# Shaping a minibinder against a TetR family regulator

The target is a TetR family transcriptional regulator from Alphaproteobacteria: MISVTKDDMAESAGLKSEPKQQRSRLSQAKVVTAARKLMAENGYDGFTLQQVSAESGVSIGSIYGRFTGKDELAHFVHRTLLDEMDAAHEKLISDPAWAGMPLQRMVPLLFDRIAEIFRANAPLLRAFMIRAINDPVISETGSKSYWQFVERIVALLMTRADQLQSENPDQIFRYCLMSSYSTYGNFLGLGSTRGEIDQMSWDWLKLETNCMLLAYLATHGMQSVQN

The starting binder is an 88-residue miniprotein: SSSSKHSKMGLSFFKMQLRRLIGEEKARKVLKEIRKLARKGGTPKEVLEILRENSPNDPVYDFLDFNFVMMGPYAILKALAEDDDDDS

The two are predicted to dock like this:
């Protein structure tokens, strides 16, 4: 996040590049912002470079000067989405609040935060998940990000493996995460064309999912803690 | 490599969810069908069509659909093509 004046930005850019190159970077940002909005609202098949031009105020010729077509722009947007989600997950995993927290208390807090990161990105993510069926590039990029997320969250949970009396704690934690993530995704309309999200229903789903997770973990020998 | 490991884990999770959601006998039949499809160079869309035809209702299909797509449908197809027939 940066909150500087246009004079400050122009002065910095002037030290590094010509005015033409600075205008190109600003134009790209406008194009990407417009594309993200249009894709979130209309899906992959429902956006055009003409709409992006109109929404961003950047000429169609300038857009083609940076992106060879709709697919290249969309793949770029996909990368920005995944990078933002990866950063949010890293911030979550690195939260010092986890230090000393027992598994029984960590699970509902961690999974609520995962659910909220997912919800915040659901509209744009949905467009790319539908596209992934017929676009191997989007499919591979998306699945790589998903598996990195799974591995990193499971790694955090494994720091409390001694609080779970199971022969295969990593498999138990993977099941918890992958099944909960699937449940969130289905509710958010990523697996179907179901209706809009009701905040009360979303809060209920998170609560019920956490109850199921704790019951499942208890079945696999999770230690119960007193407060 | 880690990509091959994830494809195997994804396939294992997919098989487990399939068995849980549509039952052992039907899952075995579906897995045999999609494995055969994968070996012939079939597409993710064709797998989804088979899943839709064999799901008892829309929520079951939507759950299977989400998992297949999220885990990397092309990678799952590759893993299915290499899958042991005795697993079915």
């Amino acid at each position: 996040m940066i909150s500087v004046t246009k004079d400050d930005m122009a002065e910095s850019a002037g030290l590094k590049s010509e005015p033409k190159q600075q205008r190109s970077r600003l134009s790209q940002a406008k194009v990407v912002t417009a594309a993200r909005k249009l894709m979130a609202e209309n899906g992959y098949d429902g956006f055009t470079l003409q709409q992006v031009s109109a929404e961003s105020g950047v000429s169609i010729g300038s857009i083609y000067g940076r992106f060879t077509g709709k697919d290249e722009l969309a793949h770029f947007v996909h990368r920005t989405l995944l990078d933002e989600m990866d950063a949010a997950h890293e911030k979550l995993i690195s939260d010092p609040a986890w230090a000393g927290m027992p598994l029984q208390r960590m699970v509902p807090l961690l999974f609520d935060r995962i659910a909220e990161i997912f919800r915040a990105n659901a509209p744009l993510l949905r467009a790319f998940m539908i596209r992934a069926i017929n676009d191997p590039v989007i499919s591979e990029t998306g699945s790589k990000s998903y598996w990195q997320f799974v591995e990193r969250i499971v790694a955090l949970l494994m720091t409390r493996a001694d609080q779970l009396q199971s022969e295969n704690p990593d498999q138990i934690f993977r099941y918890c995460l992958m099944s909960s993530y699937s449940t969130y995704g289905n509710f958010l309309g990523l697996g179907s064309t179901r209706g809009e999200i009701d905040q009360m229903s979303w809060d209920w789903l998170k609560l019920e999912t956490n109850c199921m997770l704790l019951a499942y973990l208890a079945t696999h020998g999770m230690q119960s803690v007193q407060n | 490599s880690s990509s091959s490991k994830h494809s195997k884990m994804g396939l294992s999770f997919f098989k487990m969810q399939l068995r849980r959601l549509i039952g052992e006998e039907k899952a075995r039949k579906v897995l045999k069908e999609i494995r055969k499809l994968a070996r012939k160079g079939g597409t993710p869309k064709e797998v989804l069509e088979i899943l839709r035809e064999n799901s008892p209702n829309d929520p079951v299909y939507d759950f299977l659909d989400f998992n297949f797509v999220m885990m990397g449908p092309y990678a799952i197809l590759k893993a299915l093509a290499e899958d042991d027939d005795d697993d079915s």

The site is mostly helical. The binder's first helix lies against target W147, E151, R174 and Y175, while its fourth sets F66 and M70 among M129, Y181 and their neighbors, close to the loop carrying G191 and S192. Its third and fifth helices meet the target around I133. Residues numbered up to 88 here belong to the binder, and those above 100 to the target.

Every structure and outcome below is a model's prediction, unverified by experiment. Each round makes substitutions in the parent, the best design so far, and is judged against it.

## Helix 4 and its neighbors

Q: In round 1, is the interaction with the target likely to be reinforced by H6->V + F63->E + V69->M?

A: No, it is likely undermined. Valine at binder position 6 still touches target W147 but loses histidine's hydrogen bond to E151. E63 only grazes S182, where phenylalanine rested, and the longer M69 moves from M129 to A132 and I133. Binder D65 gains hydrogen bonds to S192, but the combination is still dropped, with no single substitution clearly responsible.

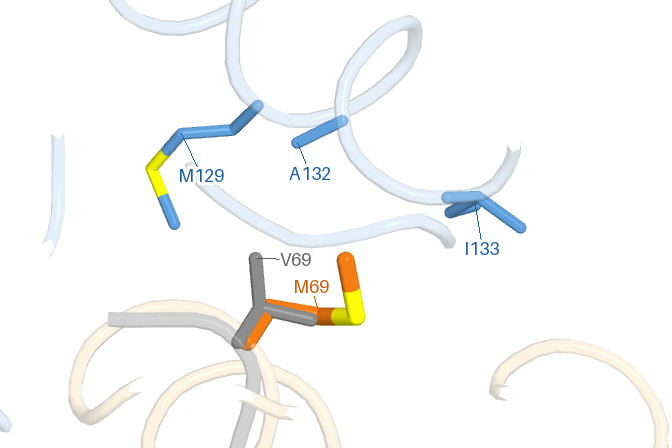
V69->M beside target M129, A132 and I133, with the old side chain gray, the new one orange and target residues blue. These views use one predicted model apiece and draw its polar contacts as dashes; the description keeps to bonds found in a majority of the models.

Q: In round 2, does M71->F disrupt the binder's association with the target?

A: No, predicted association is about the same. M71 lies against target W147 and hydrogen-bonds to it through the backbone. Phenylalanine gives up that bond but spreads across Y146, W147 and M178, which may be an even trade. The parent keeps methionine.

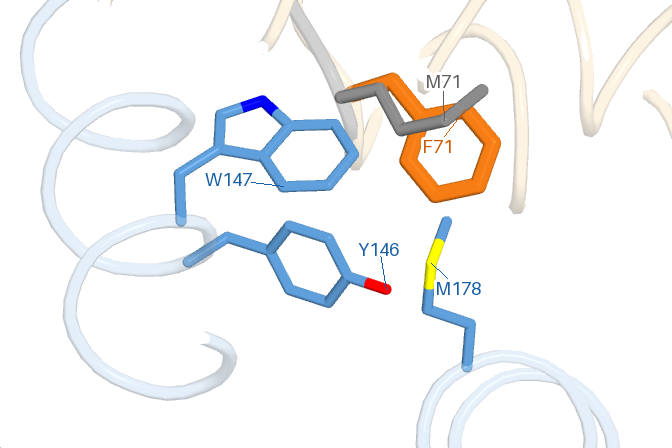
M71->F with target Y146, W147 and M178.

Q: In round 3, what's the predicted effect of L48->F on binding?

A: Negative. Both side chains reach from helix 3 to target I133, so the contacts alone don't explain the loss. Perhaps a rigid ring fits this spot less comfortably than leucine, which stays.

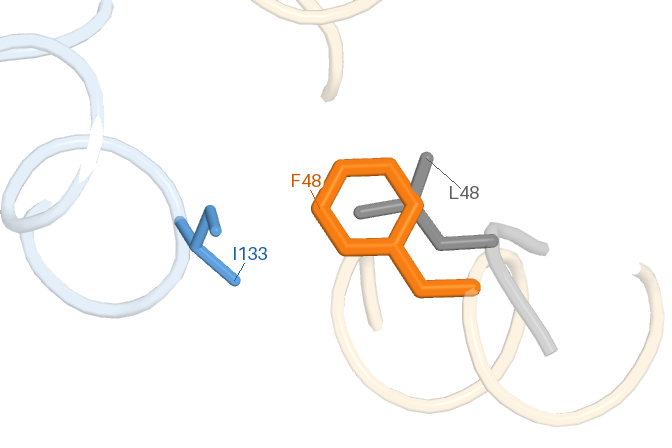
L48->F next to target I133.

Q: In round 4, is D62->E likely to reinforce the interaction?

A: No, it is likely left much as is. D62, on helix 4, sits against target G191 and S192, whereas the longer glutamate just brushes N186. Elsewhere, binder P44 and P73 pick up I133, and M71 loses its backbone bond to W147. The changes may cancel out, and aspartate remains.

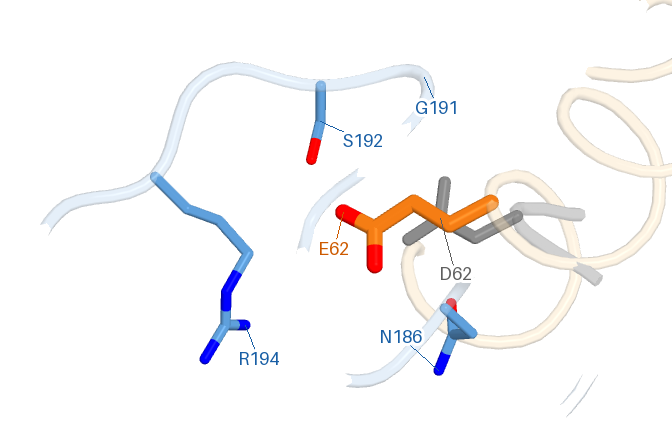
D62->E among target N186, G191, S192 and R194.

## Helices 1 and 4 along the W147 and M129 surfaces

Q: In round 5, does M9->E + N67->D + V69->T disrupt the association?

A: No, the model expects association to be promoted. M9 simply rested against target W147 and R174. Glutamate keeps the W147 contact and forms a salt bridge with R174, although it also comes near the like-charged E151. D67 preserves asparagine's hydrogen bond to S182, and T69, similar in shape to valine, stays on M129.

The salt bridge is an appealing explanation, but the substitutions arrive together and none can claim the credit. All three go into the new parent.

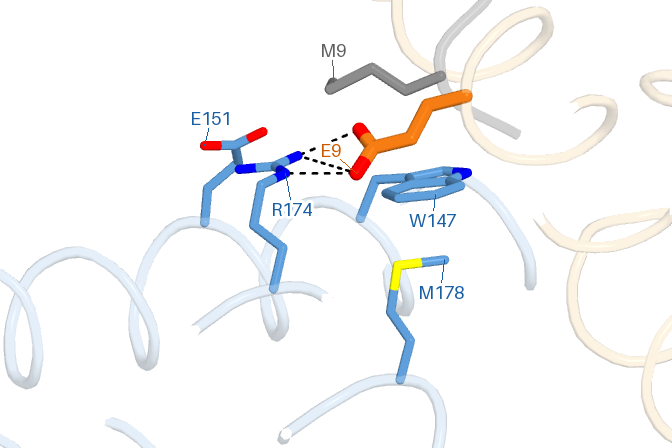
M9->E with target W147, E151, R174 and M178.

Q: In round 6, what does P44->G + T69->D + M71->F do to predicted binding?

A: Negative, and strongly so. The model can no longer place the binder reliably. In the parent, P44 touches target I133, T69 touches M129, and M71 covers Y146, W147 and M178. M71->F was tolerated in the earlier parent, so suspicion falls on the other two: glycine can loosen a helix, and aspartate brings a charge to a greasy surface. The parent stands.

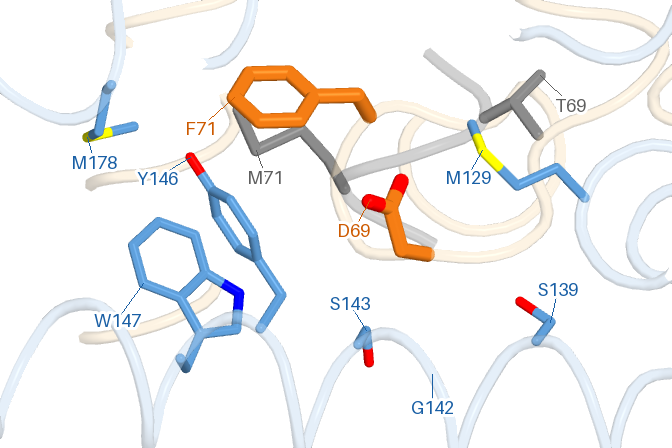
M71->F and T69->D laid onto the parent's pose, near target M129, Y146, W147 and M178.

Q: In round 7, is the interaction likely to be reinforced by F13->L + L48->Y + F63->Y?

A: No, it is likely badly undermined. Binder F13 spans target Y175, M178 and S179, and leucine abandons all of them for W147. Y48 still meets I133, but it is another ring where phenylalanine fared poorly. Y63 keeps T183 and N186 and adds S182. The vacated Y175 patch and the bulk at 48 are both plausible costs, and nothing is carried forward.

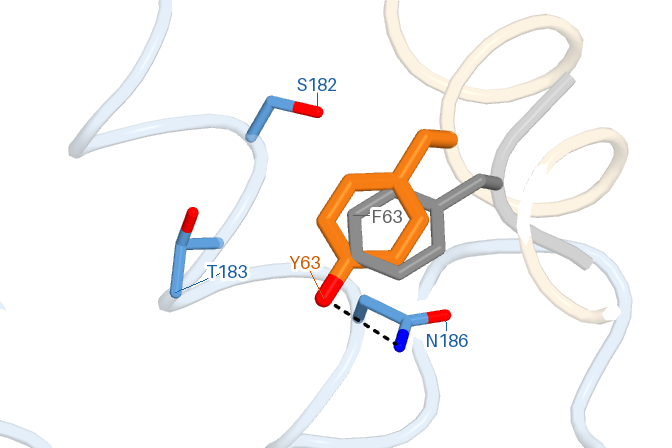
F63->Y against target S182, T183 and N186.

## Helices 3 to 5 and the surface around I133

Q: In round 8, does R52->E disrupt the binder's association with the target?

A: Yes, the predicted disruption is severe, leaving no trustworthy bound arrangement. R52, on helix 3, has no consistent contact with the target, so the interface offers no explanation. Reversing its charge might disturb the binder's own fold or its longer-range electrostatics. Arginine stays.

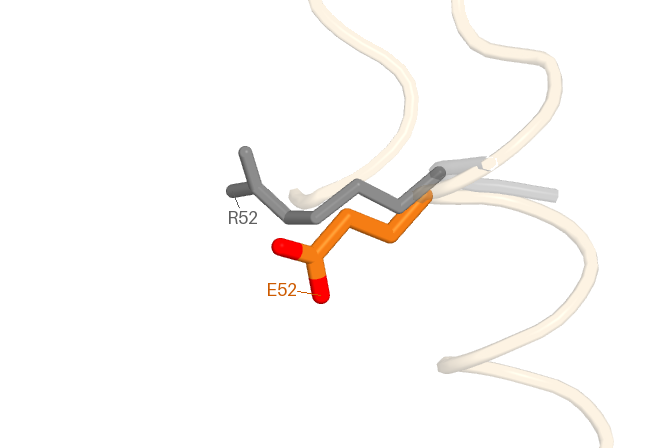
R52->E laid onto the parent's pose, with no target residue close enough to be drawn.

Q: In round 9, how would one word sum up the modelled effect of M70->F + G72->N + Y74->R on binding?

A: Negative, by a wide margin, with the binder's position left uncertain. In the parent, M70 nestles against target M129, Y146 and Y181, and G72, in the loop between helices 4 and 5, skims S139 and S143. Y74 lies along I133, P136 and S139 and hydrogen-bonds to the backbone of I133. A stiffer residue at 70, a side chain in the tight turn or the loss of tyrosine's ring could each be to blame. All are discarded.

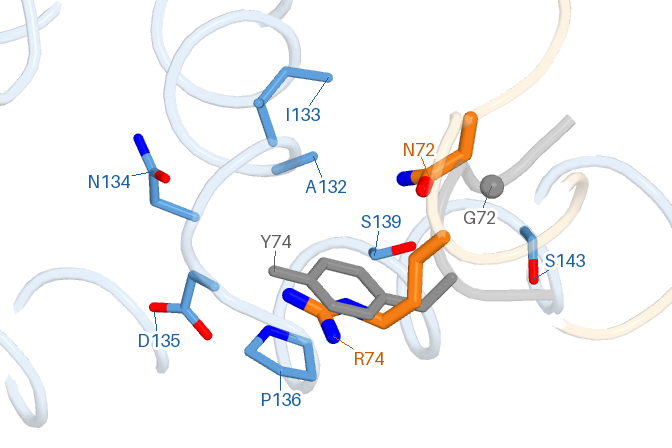
Y74->R and G72->N laid onto the parent's pose, near target I133, P136, S139 and S143.

Q: In round 10, is E9->L + L48->F + F66->Y likely to strengthen the interaction?

A: No, it is likely weakened. L9 touches target W147 and R174 but cannot form the salt bridge, and binder K5 now sits near the like-charged R174. Y66 keeps most of phenylalanine's pocket, including F118, M129 and L190, and hydrogen-bonds to the backbone of Y181. F48 remains on I133. Since L48->F was already unfavorable alone, this says little about the other two substitutions. The parent is unchanged.

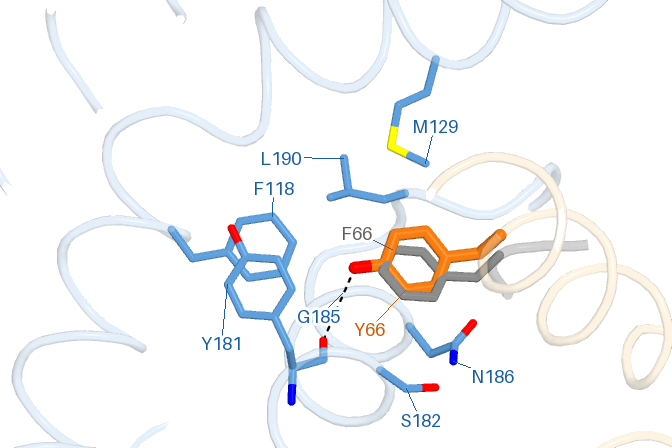
F66->Y surrounded by target F118, M129, Y181, S182, G185 and L190.

Q: In round 11, does P73->L disrupt the association?

A: Yes, predicted association suffers greatly, and no dependable complex emerges. P73 sits at the start of binder helix 5, against target I133 and S139. Leucine is also nonpolar, so the likely issue is shape: proline is compact and restrains the backbone, which may help position the neighboring Y74. Proline is retained.

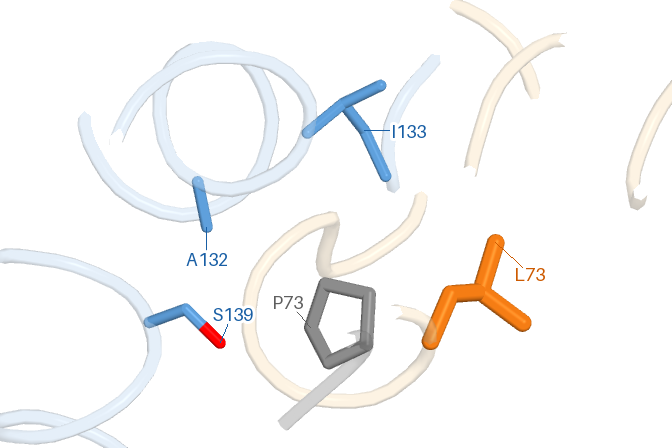
P73->L laid onto the parent's pose, beside target A132, I133 and S139.

## The Y181 pocket and its surroundings

Q: In round 12, what's the expected effect of M70->S on binding?

A: Negative, heavily. The model finds no convincing way to seat the binder. Methionine's long, flexible side chain reaches target M129, Y146 and Y181, and a short, polar serine would presumably leave that hydrophobic space empty. Unlike round 9, this isolates position 70, and methionine stays.

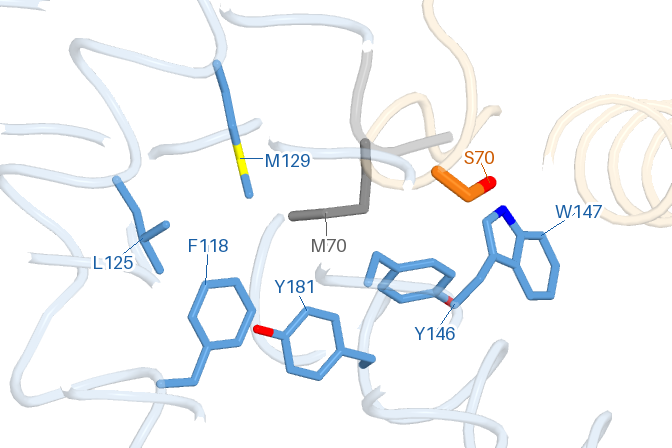
M70->S with target F118, L125, M129, Y146, W147 and Y181.

Q: In round 13, is the interaction likely to be reinforced by P44->K + F66->Y + T69->I?

A: No, it is likely undermined severely, to the point that the binding geometry is unresolved. Lysine replaces the proline on target I133, while tyrosine and isoleucine add bulk on either side of a shared neighbor, M129. Y66 still allowed a complex in round 10, so it probably isn't the whole story. Both variants lacking P44 fare very poorly, but both also alter position 69. The parent holds.

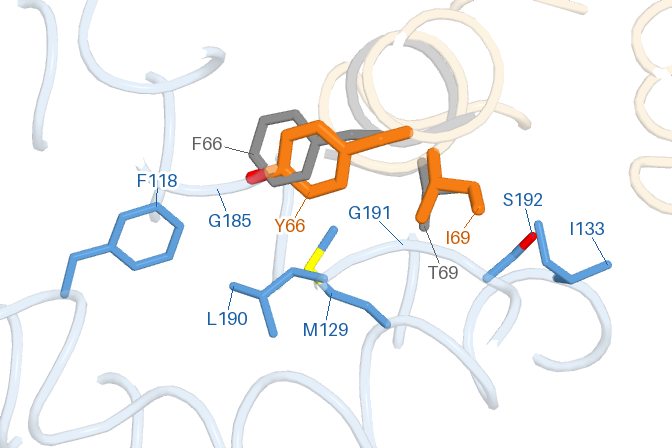
F66->Y and T69->I laid onto the parent's pose, near target F118, M129, I133 and L190.

## The G191 loop and the flanks of the site

Q: In round 14, does F13->K + D65->N + Y74->R disrupt the association?

A: Yes, the model predicts a major disruption and cannot settle on a bound position. Binder F13 and Y74 normally lay their rings on target Y175 and P136, among other residues, and both become flexible, positively charged side chains. D65, which hydrogen-bonds to S192 and T193, undergoes a milder change. Losing the rings seems the likelier cause, though neither is tested alone. None of this is kept.

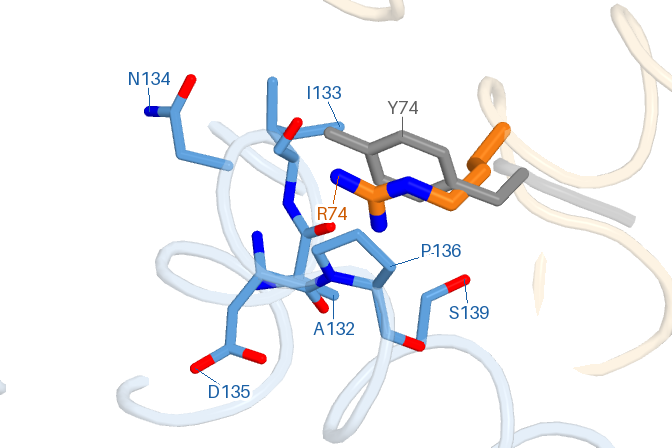
Y74->R laid onto the parent's pose, beside target I133, N134, P136 and S139.

Q: In round 15, what's the predicted effect of D65->A on binding?

A: Positive. Aspartate at this helix 4 position hydrogen-bonds to both the backbone and side chains of target S192 and T193, while alanine makes only glancing contact with G191. With it in place, binder D62 forms a salt bridge with R194 and T69 reaches I133.

Hydrogen bonds don't always repay the cost of pulling a charged group out of water. Alanine may avoid that cost, and it also suits a helix well. This design becomes the parent.

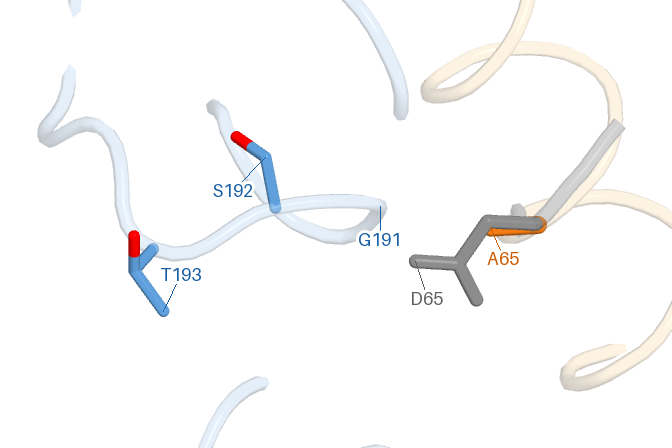
D65->A next to target G191, S192 and T193.

Q: In round 16, is H6->I likely to reinforce the interaction?

A: No, it is likely undermined. Binder H6 rests against target W147 and E151 and hydrogen-bonds to the latter. Isoleucine keeps only W147, just as valine did in round 1. This spot appears to want a side chain that can serve both an aromatic and an acidic neighbor, so histidine stays.

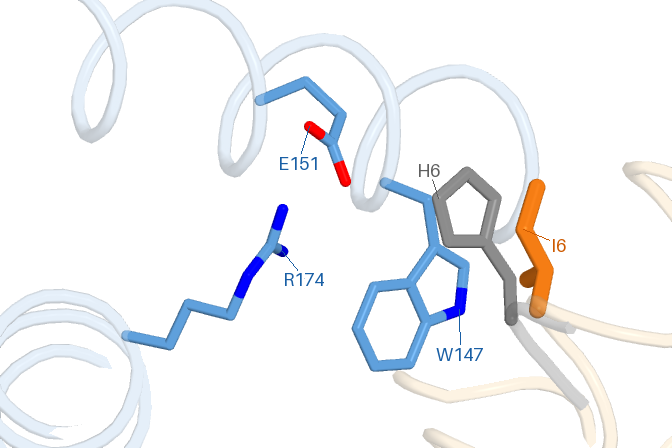
H6->I with target W147, E151 and R174.

Q: In round 17, does D62->S disrupt the binder's association with the target?

A: No, predicted association is essentially unaffected. Serine gives up the contacts with target G191 and S192 and the salt bridge to R194, and hydrogen-bonds to N186 instead. Together with round 4, this suggests that position 62 accepts various polar residues and that its salt bridge is dispensable. The parent keeps aspartate.

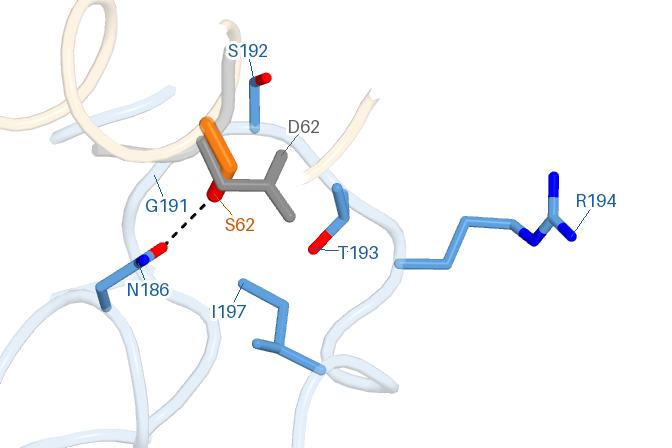
D62->S among target N186, G191, S192, T193 and R194.

## What this target wants

The best design comes from round 15 and carries M9->E + D65->A + N67->D + V69->T. It is predicted to bind better than the starting design, with a confidently modelled interface.

Its sequence is: SSSSKHSKEGLSFFKMQLRRLIGEEKARKVLKEIRKLARKGGTPKEVLEILRENSPNDPVYDFLAFDFTMMGPYAILKALAEDDDDDS

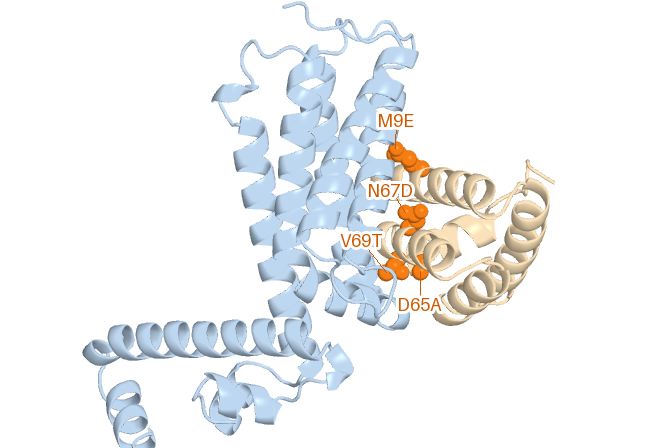
The final complex, with the target pale blue, the binder pale orange and side chains that differ from the start shown as orange spheres.

The predictions favor a hydrophobic center on binder helix 4, with F66 in the pocket lined by target F118, M129, Y181 and L190, and M70 beside it. Position 71 accepts methionine or phenylalanine against W147. Around target I133, they favor leucine at 48 and proline at 73. P44, Y74 and, over target Y175, F13 also look worth keeping, though they are only ever changed in combination.

At the polar edges, the model prefers histidine at 6, facing target E151, and alanine over aspartate at 65, beside the G191 loop. E9 paired with R174, D67 bonded to S182 and T69 on M129 are favored as a set, while position 62 is forgiving.

The predictions argue against shrinking M70 to serine, putting a ring at 48, swapping P73 for leucine or making position 6 purely nonpolar. They also warn against reversing the charge of R52, even though it makes no lasting contact with the target.